The target is the protein component of ribonuclease P from an unclassified member of the Enterobacteriaceae, part of the enzyme that trims precursor tRNAs. Its binding site spans helices, strands and loops, combining small polar side chains, a hydrophobic patch, and several lysines and arginines.

Target sequence: MIHLNFCKKKRLLSSNFNSIFNNPYRKSNEYYTILSKKNILQYSRLGIIIPKKNIYKAYIRNKIKRIIRECFRLNQYKLPVRDFIVILIKKNIININYINIKKYLKKLWNLY

The binder is a 124-residue nanobody, starting as: QVQLQESGGGLVQPGSSLRLSCAASGFTDDVFGEHWVRQAPGKGPEWVSSIELKDGETNYATSVKGRFSISRDNPSKTLYLQMNSLRPEDSAVYYCAAQSVGQEGLNVRARFYRGQGTQVTVSS

Structure prediction before any mutation:
């Protein structure tokens, strides 16, 4: 389970983003915007955008990406089958709080 | 101002190789993907290849897989397409393209940029 190579097929690629950005279903809170659209697959896909303007240090962005992927993996059975783009929109994070990073994402996933 | 400039096209014989380059400058927003797209006369655009800037993962259209290779030199911000075993059906104008995300408050928009293109003609 840890080496979920099938996770790679569930990764939304940048070539897939344009159709989703065109008139997506949108949910947002203070930390995140999640864009989504139906797909023709039997499984959901996930794209992640962490703007450098919001999180400057790469190692922090990489840690947040791992948290987002793990949260998606654990919640995907509750979610409709869609392509999702998770975007970290919270600006001016002076002291990163990983509890909040996870908490605000779970709040949005619970609205689906 | 965002600029994408392709080079390296030309007239070659079937079976030849070409290497396309694309120099990128002027991005102020995060670029998350770079692509090669081609367009033959009288046809719509065809996605050829992409590279994810976050981890370098590459992807290819089935028509070019095994023959074309995308790469990027991150310091120079130059995107490359190595095209081997060229066929007449590969003849097209090749464009490099980039996708970025802009954010204004809660408003998030994708932006798509494309260069002027470079002509590749494969003919005996």
């Amino acid at each position: 389970m840890i080496h979920l190579n099938f996770c790679k097929k569930k990764r939304l690629l940048s070539s897939n983003f344009n159709s989703i950005f065109n008139n997506p279903y949108r949910k947002s809170n203070e930390y995140y915007t999640i864009l989504s659209k139906k797909n023709i697959l039997q499984y959901s896909r996930l794209g992640i955008i962490i703007p450098k303007k919001n999180i400057y240090k790469a190692y922090i962005r990489n840690k947040i990406k791992r948290i987002i992927r793990e949260c998606f993996r654990l919640n995907q059975y509750k979610l409709p089958v869609r392509d999702f783009i998770v975007i970290l929109i919270k600006k001016n994070i002076i002291n990163i709080n990983y509890i909040n990073i996870k908490k605000y994402l779970k709040k949005l996933w619970n609205l689906y | 101002q965002v600029q994408l400039q392709e080079s390296g096209g030309g007239l070659v014989q079937p079976g030849s190789s070409l290497r396309l380059s694309c120099a990128a400058s002027g991005f102020t927003d995060d670029v998350f993907g770079e692509h090669w797209v081609r367009q033959a006369p009288g046809k719509g655009p065809e996605w050829v290849s992409s590279i994810e800037l976050k981890d370098g993962e590459t992807n290819y259209a089935t028509s070019v897989k095994g023959r074309f290779s995308i790469s990027r030199d991150n310091p120079s911000k130059t995107l490359y397409l190595q095209m081997n075993s060229l066929r007449p059906e590969d003849s097209a104008v090749y464009y490099c393209a980039a996708q970025s995300v802009g954010q204004e408050g809660l408003n998030v928009r994708a932006r798509f940029y494309r260069g002027q293109g470079t002509q590749v003609t494969v003919s005996s």

Every structure and every effect on binding here is computed, not measured. Numbering runs sequentially along each chain, without an antibody scheme, and residues belong to the binder unless assigned to the target. Each variant is built on and compared with the current lead, initially the starting design.

Evaluate p.Glu52Met in CDR2 with p.Arg109Pro in CDR3: better binder, worse binder, or equivalent?

Prediction: A far worse binder. Glu52 hydrogen-bonds to the side chain and backbone of target Ser14, while Arg109 only grazes target Phe21. The variant cannot be placed reliably, so its contacts are unknown. Methionine is ill suited to replace those bonds and proline may distort the loop, so either could be responsible.

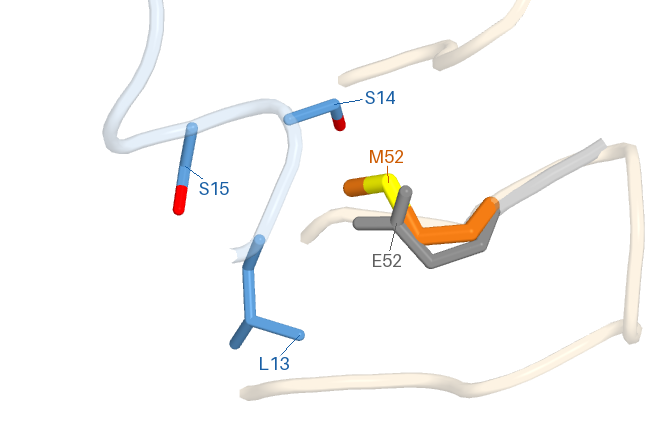
p.Glu52Met overlaid on the earlier pose near target Leu13, Ser14 and Ser15, with the old side chain gray, the new one orange and target residues blue. In every panel, a dashed line is a polar contact in that particular model; some don't hold up in repeat predictions, and the text doesn't count them.

How does the p.Lys54Asp variant stack up against the current lead on binding?

Prediction: Far ahead of it. In CDR2, Lys54 holds a positive charge near target Arg69. Aspartate instead forms salt bridges with target Arg11 and Lys65, and Glu57 also settles against that Arg11. Exchanging repulsion for attraction probably explains the gain. This variant becomes the current lead.

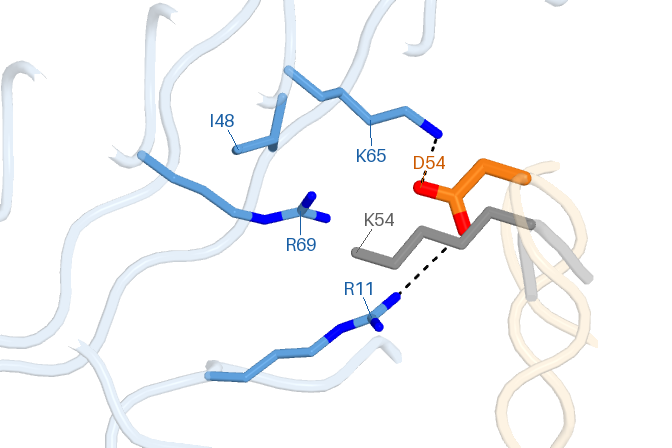
p.Lys54Asp among target Arg11, Lys65 and Arg69.

Does p.Glu52Val with p.Val108Asn bring about stronger binding than that of the current lead?

Prediction: No, binding weakens greatly. No dependable pose emerges. Valine cannot reproduce the hydrogen bonds from Glu52 to target Ser14, and asparagine puts a polar group where Val108, in CDR3, meets target Ile87. Both are plausible costs.

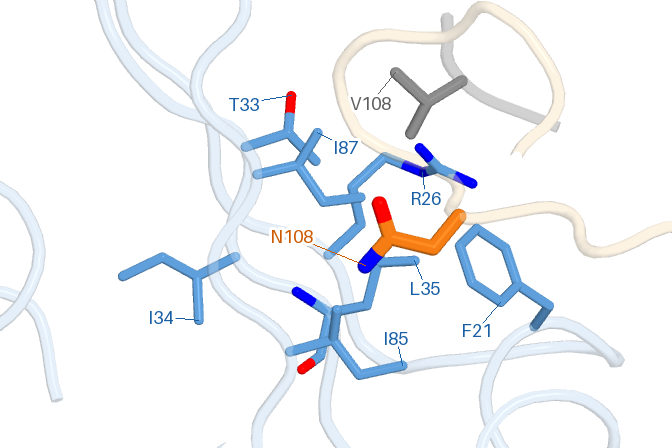
p.Val108Asn overlaid on the earlier pose near target Phe21, Thr33 and Ile87.

Which better describes the p.Gln99Glu variant: a stronger binder than the current lead, or a weaker one?

Prediction: A weaker one. Gln99, in CDR3, hydrogen-bonds to the target's Ser14 backbone and Asn18. Glutamate loses both bonds and lies against target Phe17. The shapes are similar, so the missing amide donor and added charge are the likely causes.

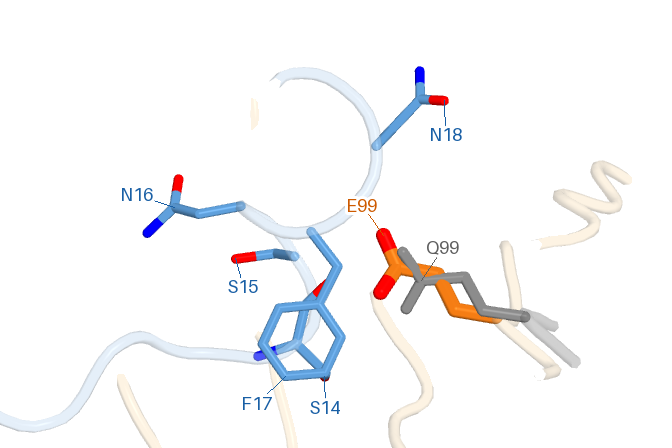
p.Gln99Glu beside target Ser14, Phe17 and Asn18.

Would p.Asp54Tyr with p.Leu106Arg be considered an affinity-maturing change?

Prediction: No, affinity stays about flat. Tyr54 trades the salt bridges for contact with target Ile49 and Ile50. In CDR3, Leu106 scarcely reaches the target, whereas arginine meets target Ser28, Asn29 and Ile89 and bonds through its backbone to target Thr33. The new packing may offset the lost attraction. The current lead stays.

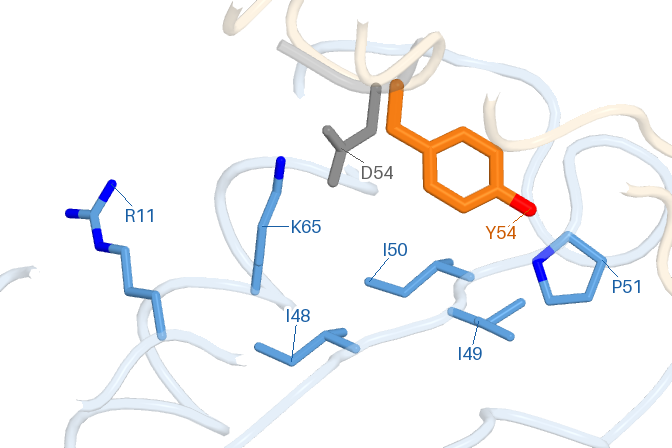
p.Asp54Tyr near target Arg11, Ile49, Ile50 and Lys65.

Evaluate p.Glu52Leu with p.Asp54Tyr: better binder, worse binder, or equivalent?

Prediction: A much worse binder. Leu52 still touches target Ser14 but makes no hydrogen bonds to it. Tyr54 again gives up the salt bridges, lying along target Ile49, Ile50 and Pro51. Since tyrosine is tolerated in the previous pairing, suspicion falls on leucine, though it is not tested alone.

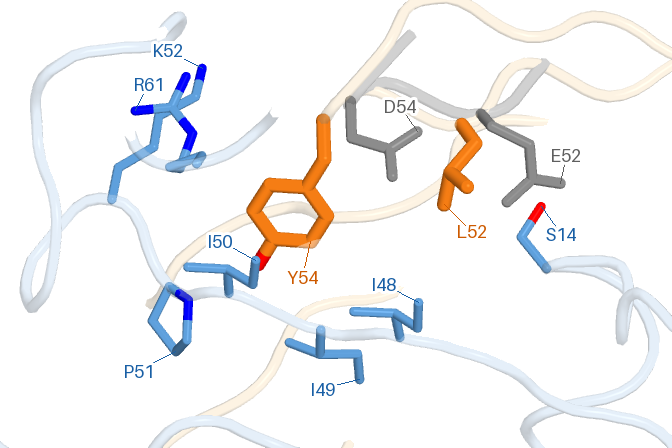
p.Glu52Leu and p.Asp54Tyr with target Ser14, Ile49, Ile50 and Pro51.

How does p.Gln99Lys with p.Ser100Thr stack up against the current lead?

Prediction: Behind it. Lysine keeps hydrogen bonds to the target's Ser14 backbone and Asn18, while its packing moves from the serine to the asparagine. Neither residue at position 100 touches the target consistently. The contacts do not clearly explain this loss.

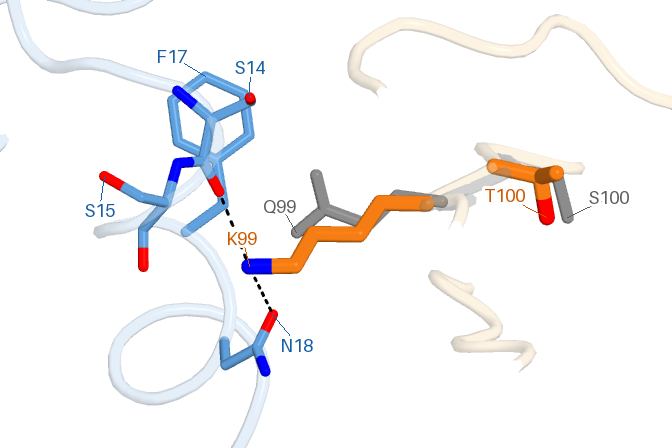
p.Gln99Lys and p.Ser100Thr near target Ser14 and Asn18.

Does p.Asp54Gln with p.Asp55Met bring about stronger binding?

Prediction: No, binding weakens. Both CDR2 aspartates lose their salt bridges. Gln54 bonds to the backbone of target Ile50, Met55 rests against target Asn62 and Lys65, and Glu52 loses a hydrogen bond to target Ser14. Neutral contacts seem a poor exchange for two negative charges beside this basic surface.

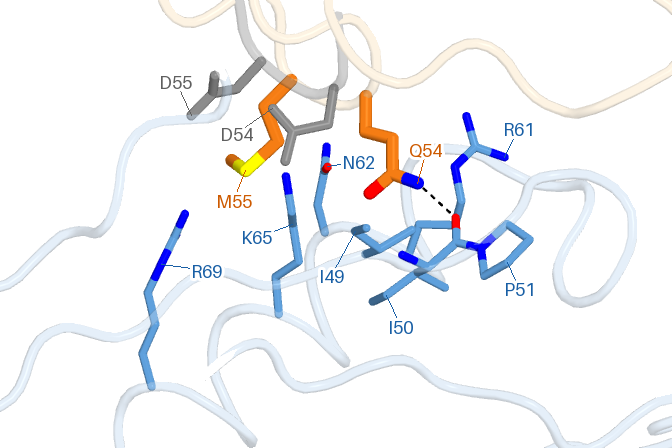
p.Asp54Gln and p.Asp55Met beside target Ile50, Asn62 and Lys65.

Which better describes the p.Gly33Gln variant: a stronger binder than the current lead, or a weaker one?

Prediction: A far weaker one. Gly33, in CDR1, just brushes target Ser14. Glutamine presses against target Ser14 and Phe17, but Glu52 and Gln99 each lose a hydrogen bond to that serine, and His35 loses contact with target Ser15. The long side chain apparently crowds out its neighbors' interactions.

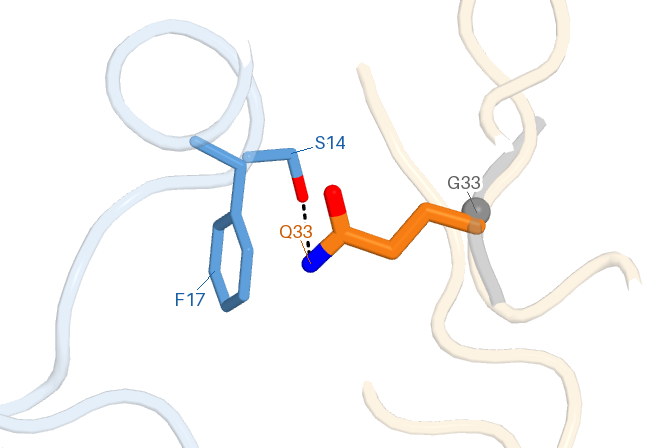
p.Gly33Gln with target Ser14 and Phe17.

Would p.Asp54Tyr with p.Phe112Ser count as affinity maturation?

Prediction: No, it erodes affinity. Tyr54 exchanges the salt bridges for packing along target Ile49 through Lys52. In CDR3, Ser112 hydrogen-bonds to target Asn18, against which phenylalanine lies in the current lead. Losing the ring may cost more than the bond returns, but the substitutions are not separated.

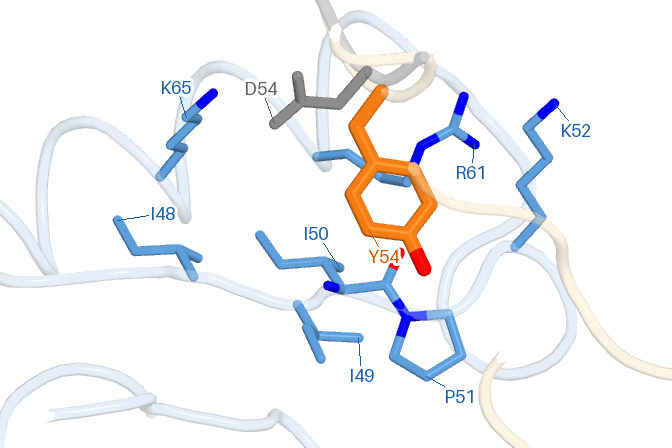
p.Asp54Tyr near target Ile49, Ile50, Pro51 and Lys52.

Evaluate p.Asp30Gly: better binder, worse binder, or equivalent?

Prediction: A far worse binder. Asp30, in CDR1, sits against target Pro51 and Lys52 and hydrogen-bonds to the latter's backbone. Glycine keeps no lasting contact, and Thr28 and Asp29 also let go of target Lys53. This suggests that the aspartate anchors a whole stretch of the loop.

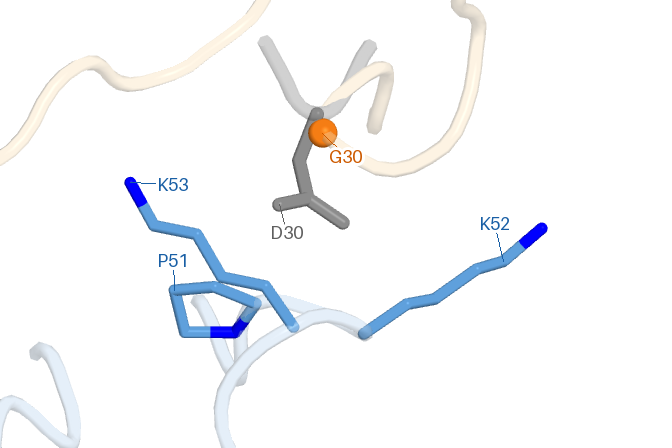
p.Asp30Gly beside target Pro51, Lys52 and Lys53.

How does the p.Leu106Thr variant stack up against the current lead on binding?

Prediction: Roughly level. In place of leucine's glancing contacts, threonine meets target Ser28 and Ile89 and makes a backbone hydrogen bond to target Thr33. These additions bring no clear benefit, and the substitution is not kept.

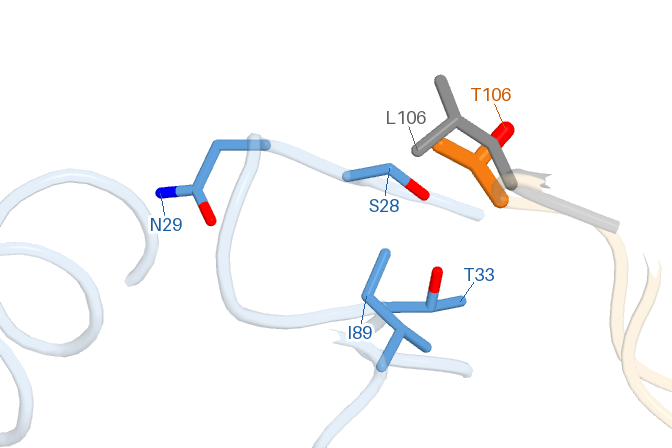
p.Leu106Thr near target Ser28, Thr33 and Ile89.

Does p.Val108Tyr bring about stronger binding than that of the current lead?

Prediction: No, binding is about the same. Tyrosine retains valine's contact with target Ile87, adds target Pro51 and Ile89, and hydrogen-bonds to target Asn54. However, the binder shifts, and CDR1 loses contacts with target Pro51 and Lys53. Gains and losses appear to cancel, and Val108 stays.

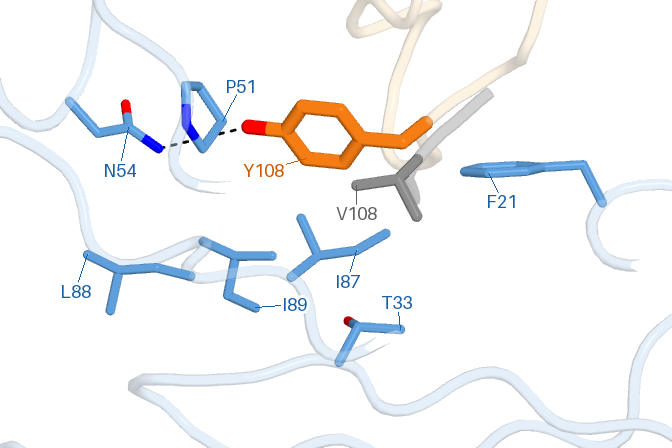
p.Val108Tyr among target Pro51, Asn54, Ile87 and Ile89.

Which better describes p.Thr28Trp with p.Gln99Thr: a stronger binder, or a weaker one?

Prediction: A weaker one. The backbone bond from Thr28 to target Lys53 disappears, and tryptophan finds no stable partner. Thr99 still bonds to the backbone of target Ser14 and touches target Phe17, but loses the bond to target Asn18, perhaps for lack of reach. Either substitution could contribute.

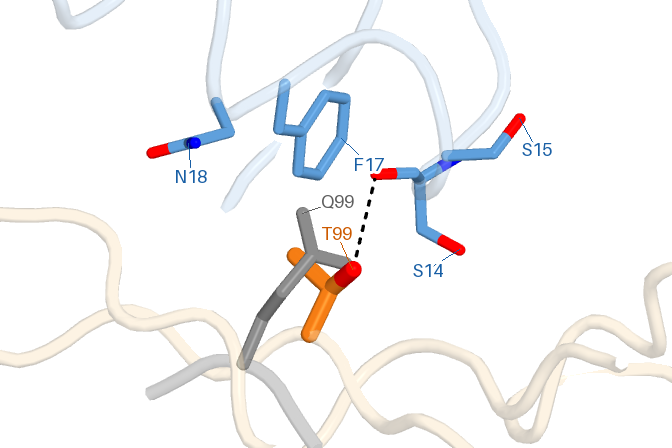
p.Gln99Thr beside target Ser14, Phe17 and Asn18.

Would p.Leu106Ser be considered an affinity-maturing change?

Prediction: No, affinity is essentially unchanged. Serine replaces leucine's faint contacts with a backbone hydrogen bond to target Thr33. As with threonine, side-chain identity seems to matter little here, and Leu106 is retained.

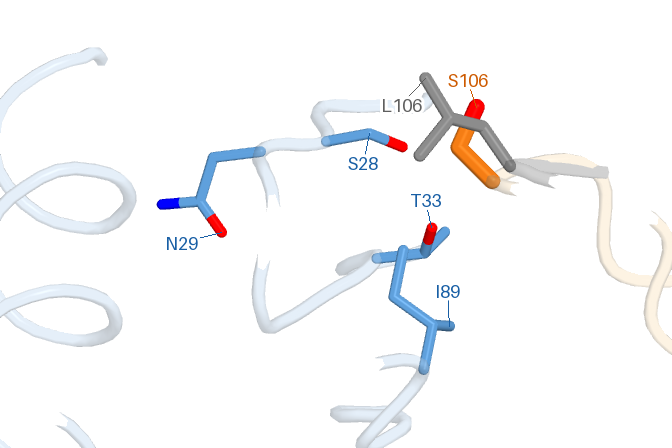
p.Leu106Ser near target Ser28, Asn29 and Thr33.

Evaluate p.Glu52Tyr with p.Gln99Ile: better binder, worse binder, or equivalent?

Prediction: A much worse binder. Tyr52 lies against target Arg11 and bonds to the backbone of target Leu12, while Ile99 touches target Ser14 and Phe17. The original hydrogen bonds from these positions to target Ser14 and Asn18 are gone, and CDR1 loses contacts too. Greater hydrophobic surface apparently cannot replace that polar network.

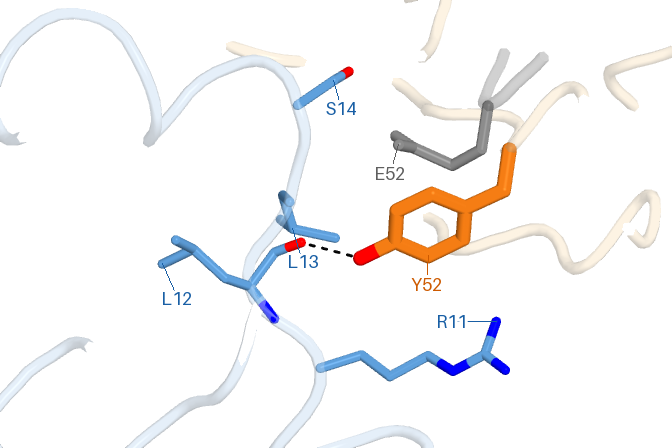
p.Glu52Tyr with target Arg11, Leu12 and Ser14.

How does p.Ala110Ile with p.Phe112Tyr stack up against the current lead?

Prediction: Ahead of it. Both CDR3 positions keep their partners, target Phe21 for 110 and target Asn18 for 112. Elsewhere, Phe32 gains contact with target Phe21, though Asp29 loses its salt bridge. Isoleucine may fill space better while tyrosine preserves the aromatic face, but neither earns sole credit. Both enter the current lead.

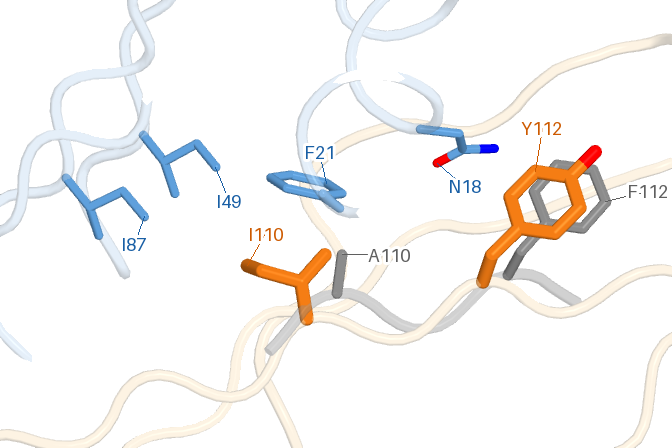
p.Ala110Ile and p.Phe112Tyr beside target Asn18 and Phe21.

Does p.Gly33Ala with p.Ile110Thr bring about stronger binding than that of the current lead?

Prediction: Yes, stronger binding results. Alanine, like glycine, only skims target Ser14, and threonine, like isoleucine, rests on target Phe21. The contacts therefore leave the gain unexplained, although alanine might stiffen CDR1 without the crowding glutamine appears to cause. Both substitutions are carried forward.

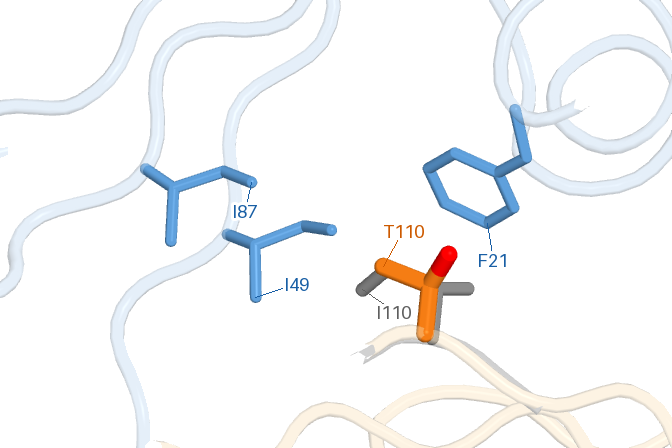
p.Ile110Thr near target Phe21, Ile49 and Ile87.

Which better describes p.Gly102Ser with p.Glu104Asp: a stronger binder than the current lead, or a weaker one?

Prediction: A weaker one. Neither CDR3 position has a persistent target contact before or after, so direct interactions offer no explanation. A change in the loop's preferred shape is one possibility.

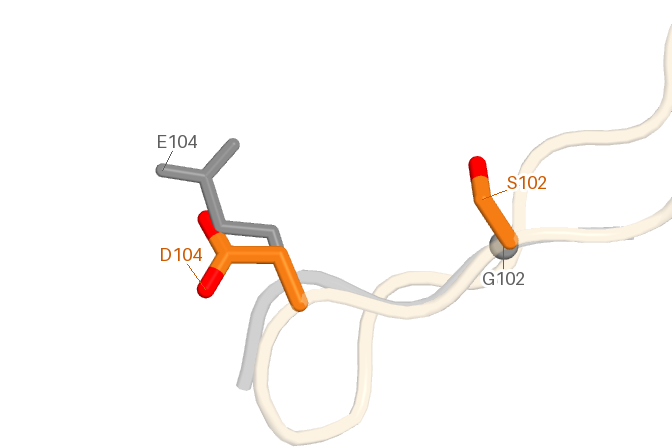
p.Gly102Ser and p.Glu104Asp, with no target residue close enough to draw.

The best design overall carries p.Gly33Ala, p.Lys54Asp, p.Ala110Thr and p.Phe112Tyr relative to the start. It is predicted to bind far better than the starting design, with a confidently modelled interface.

Final sequence: QVQLQESGGGLVQPGSSLRLSCAASGFTDDVFAEHWVRQAPGKGPEWVSSIELDDGETNYATSVKGRFSISRDNPSKTLYLQMNSLRPEDSAVYYCAAQSVGQEGLNVRTRYYRGQGTQVTVSS

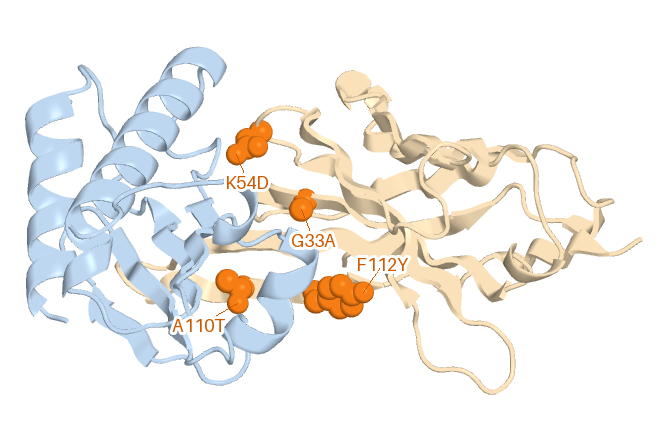
The whole final complex, with the target pale blue, the binder pale orange and side chains that differ from the start as orange spheres.

What, then, does this target want from a binder? The predictions favor an acidic CDR2 facing its basic surface: in the final model, Asp54 and Asp55 pair with target Lys65, and Glu57 with target Arg11. They also favor well-placed hydrogen bonding, from Glu52 and Gln99 to target Ser14, from Gln99 to target Asn18, and from Asp30 to the backbone of target Lys52.

Around these anchors, the preferred combination has a small residue at 33, threonine at 110 against target Phe21, and an aromatic ring at 112 against target Asn18, though the gains there come from paired substitutions. Phe32 and Val101 cover the hydrophobic patch around target Ile49, and Gln103 bonds to target Asn54 and Ile89, but none of the three is varied. Position 106 is permissive, and 108 accepts tyrosine. The predictions argue against lysine at 54, neutralizing 54 and 55 together, a long side chain at 33, glycine at 30, hydrophobic replacements at 52, and giving up glutamine at 99.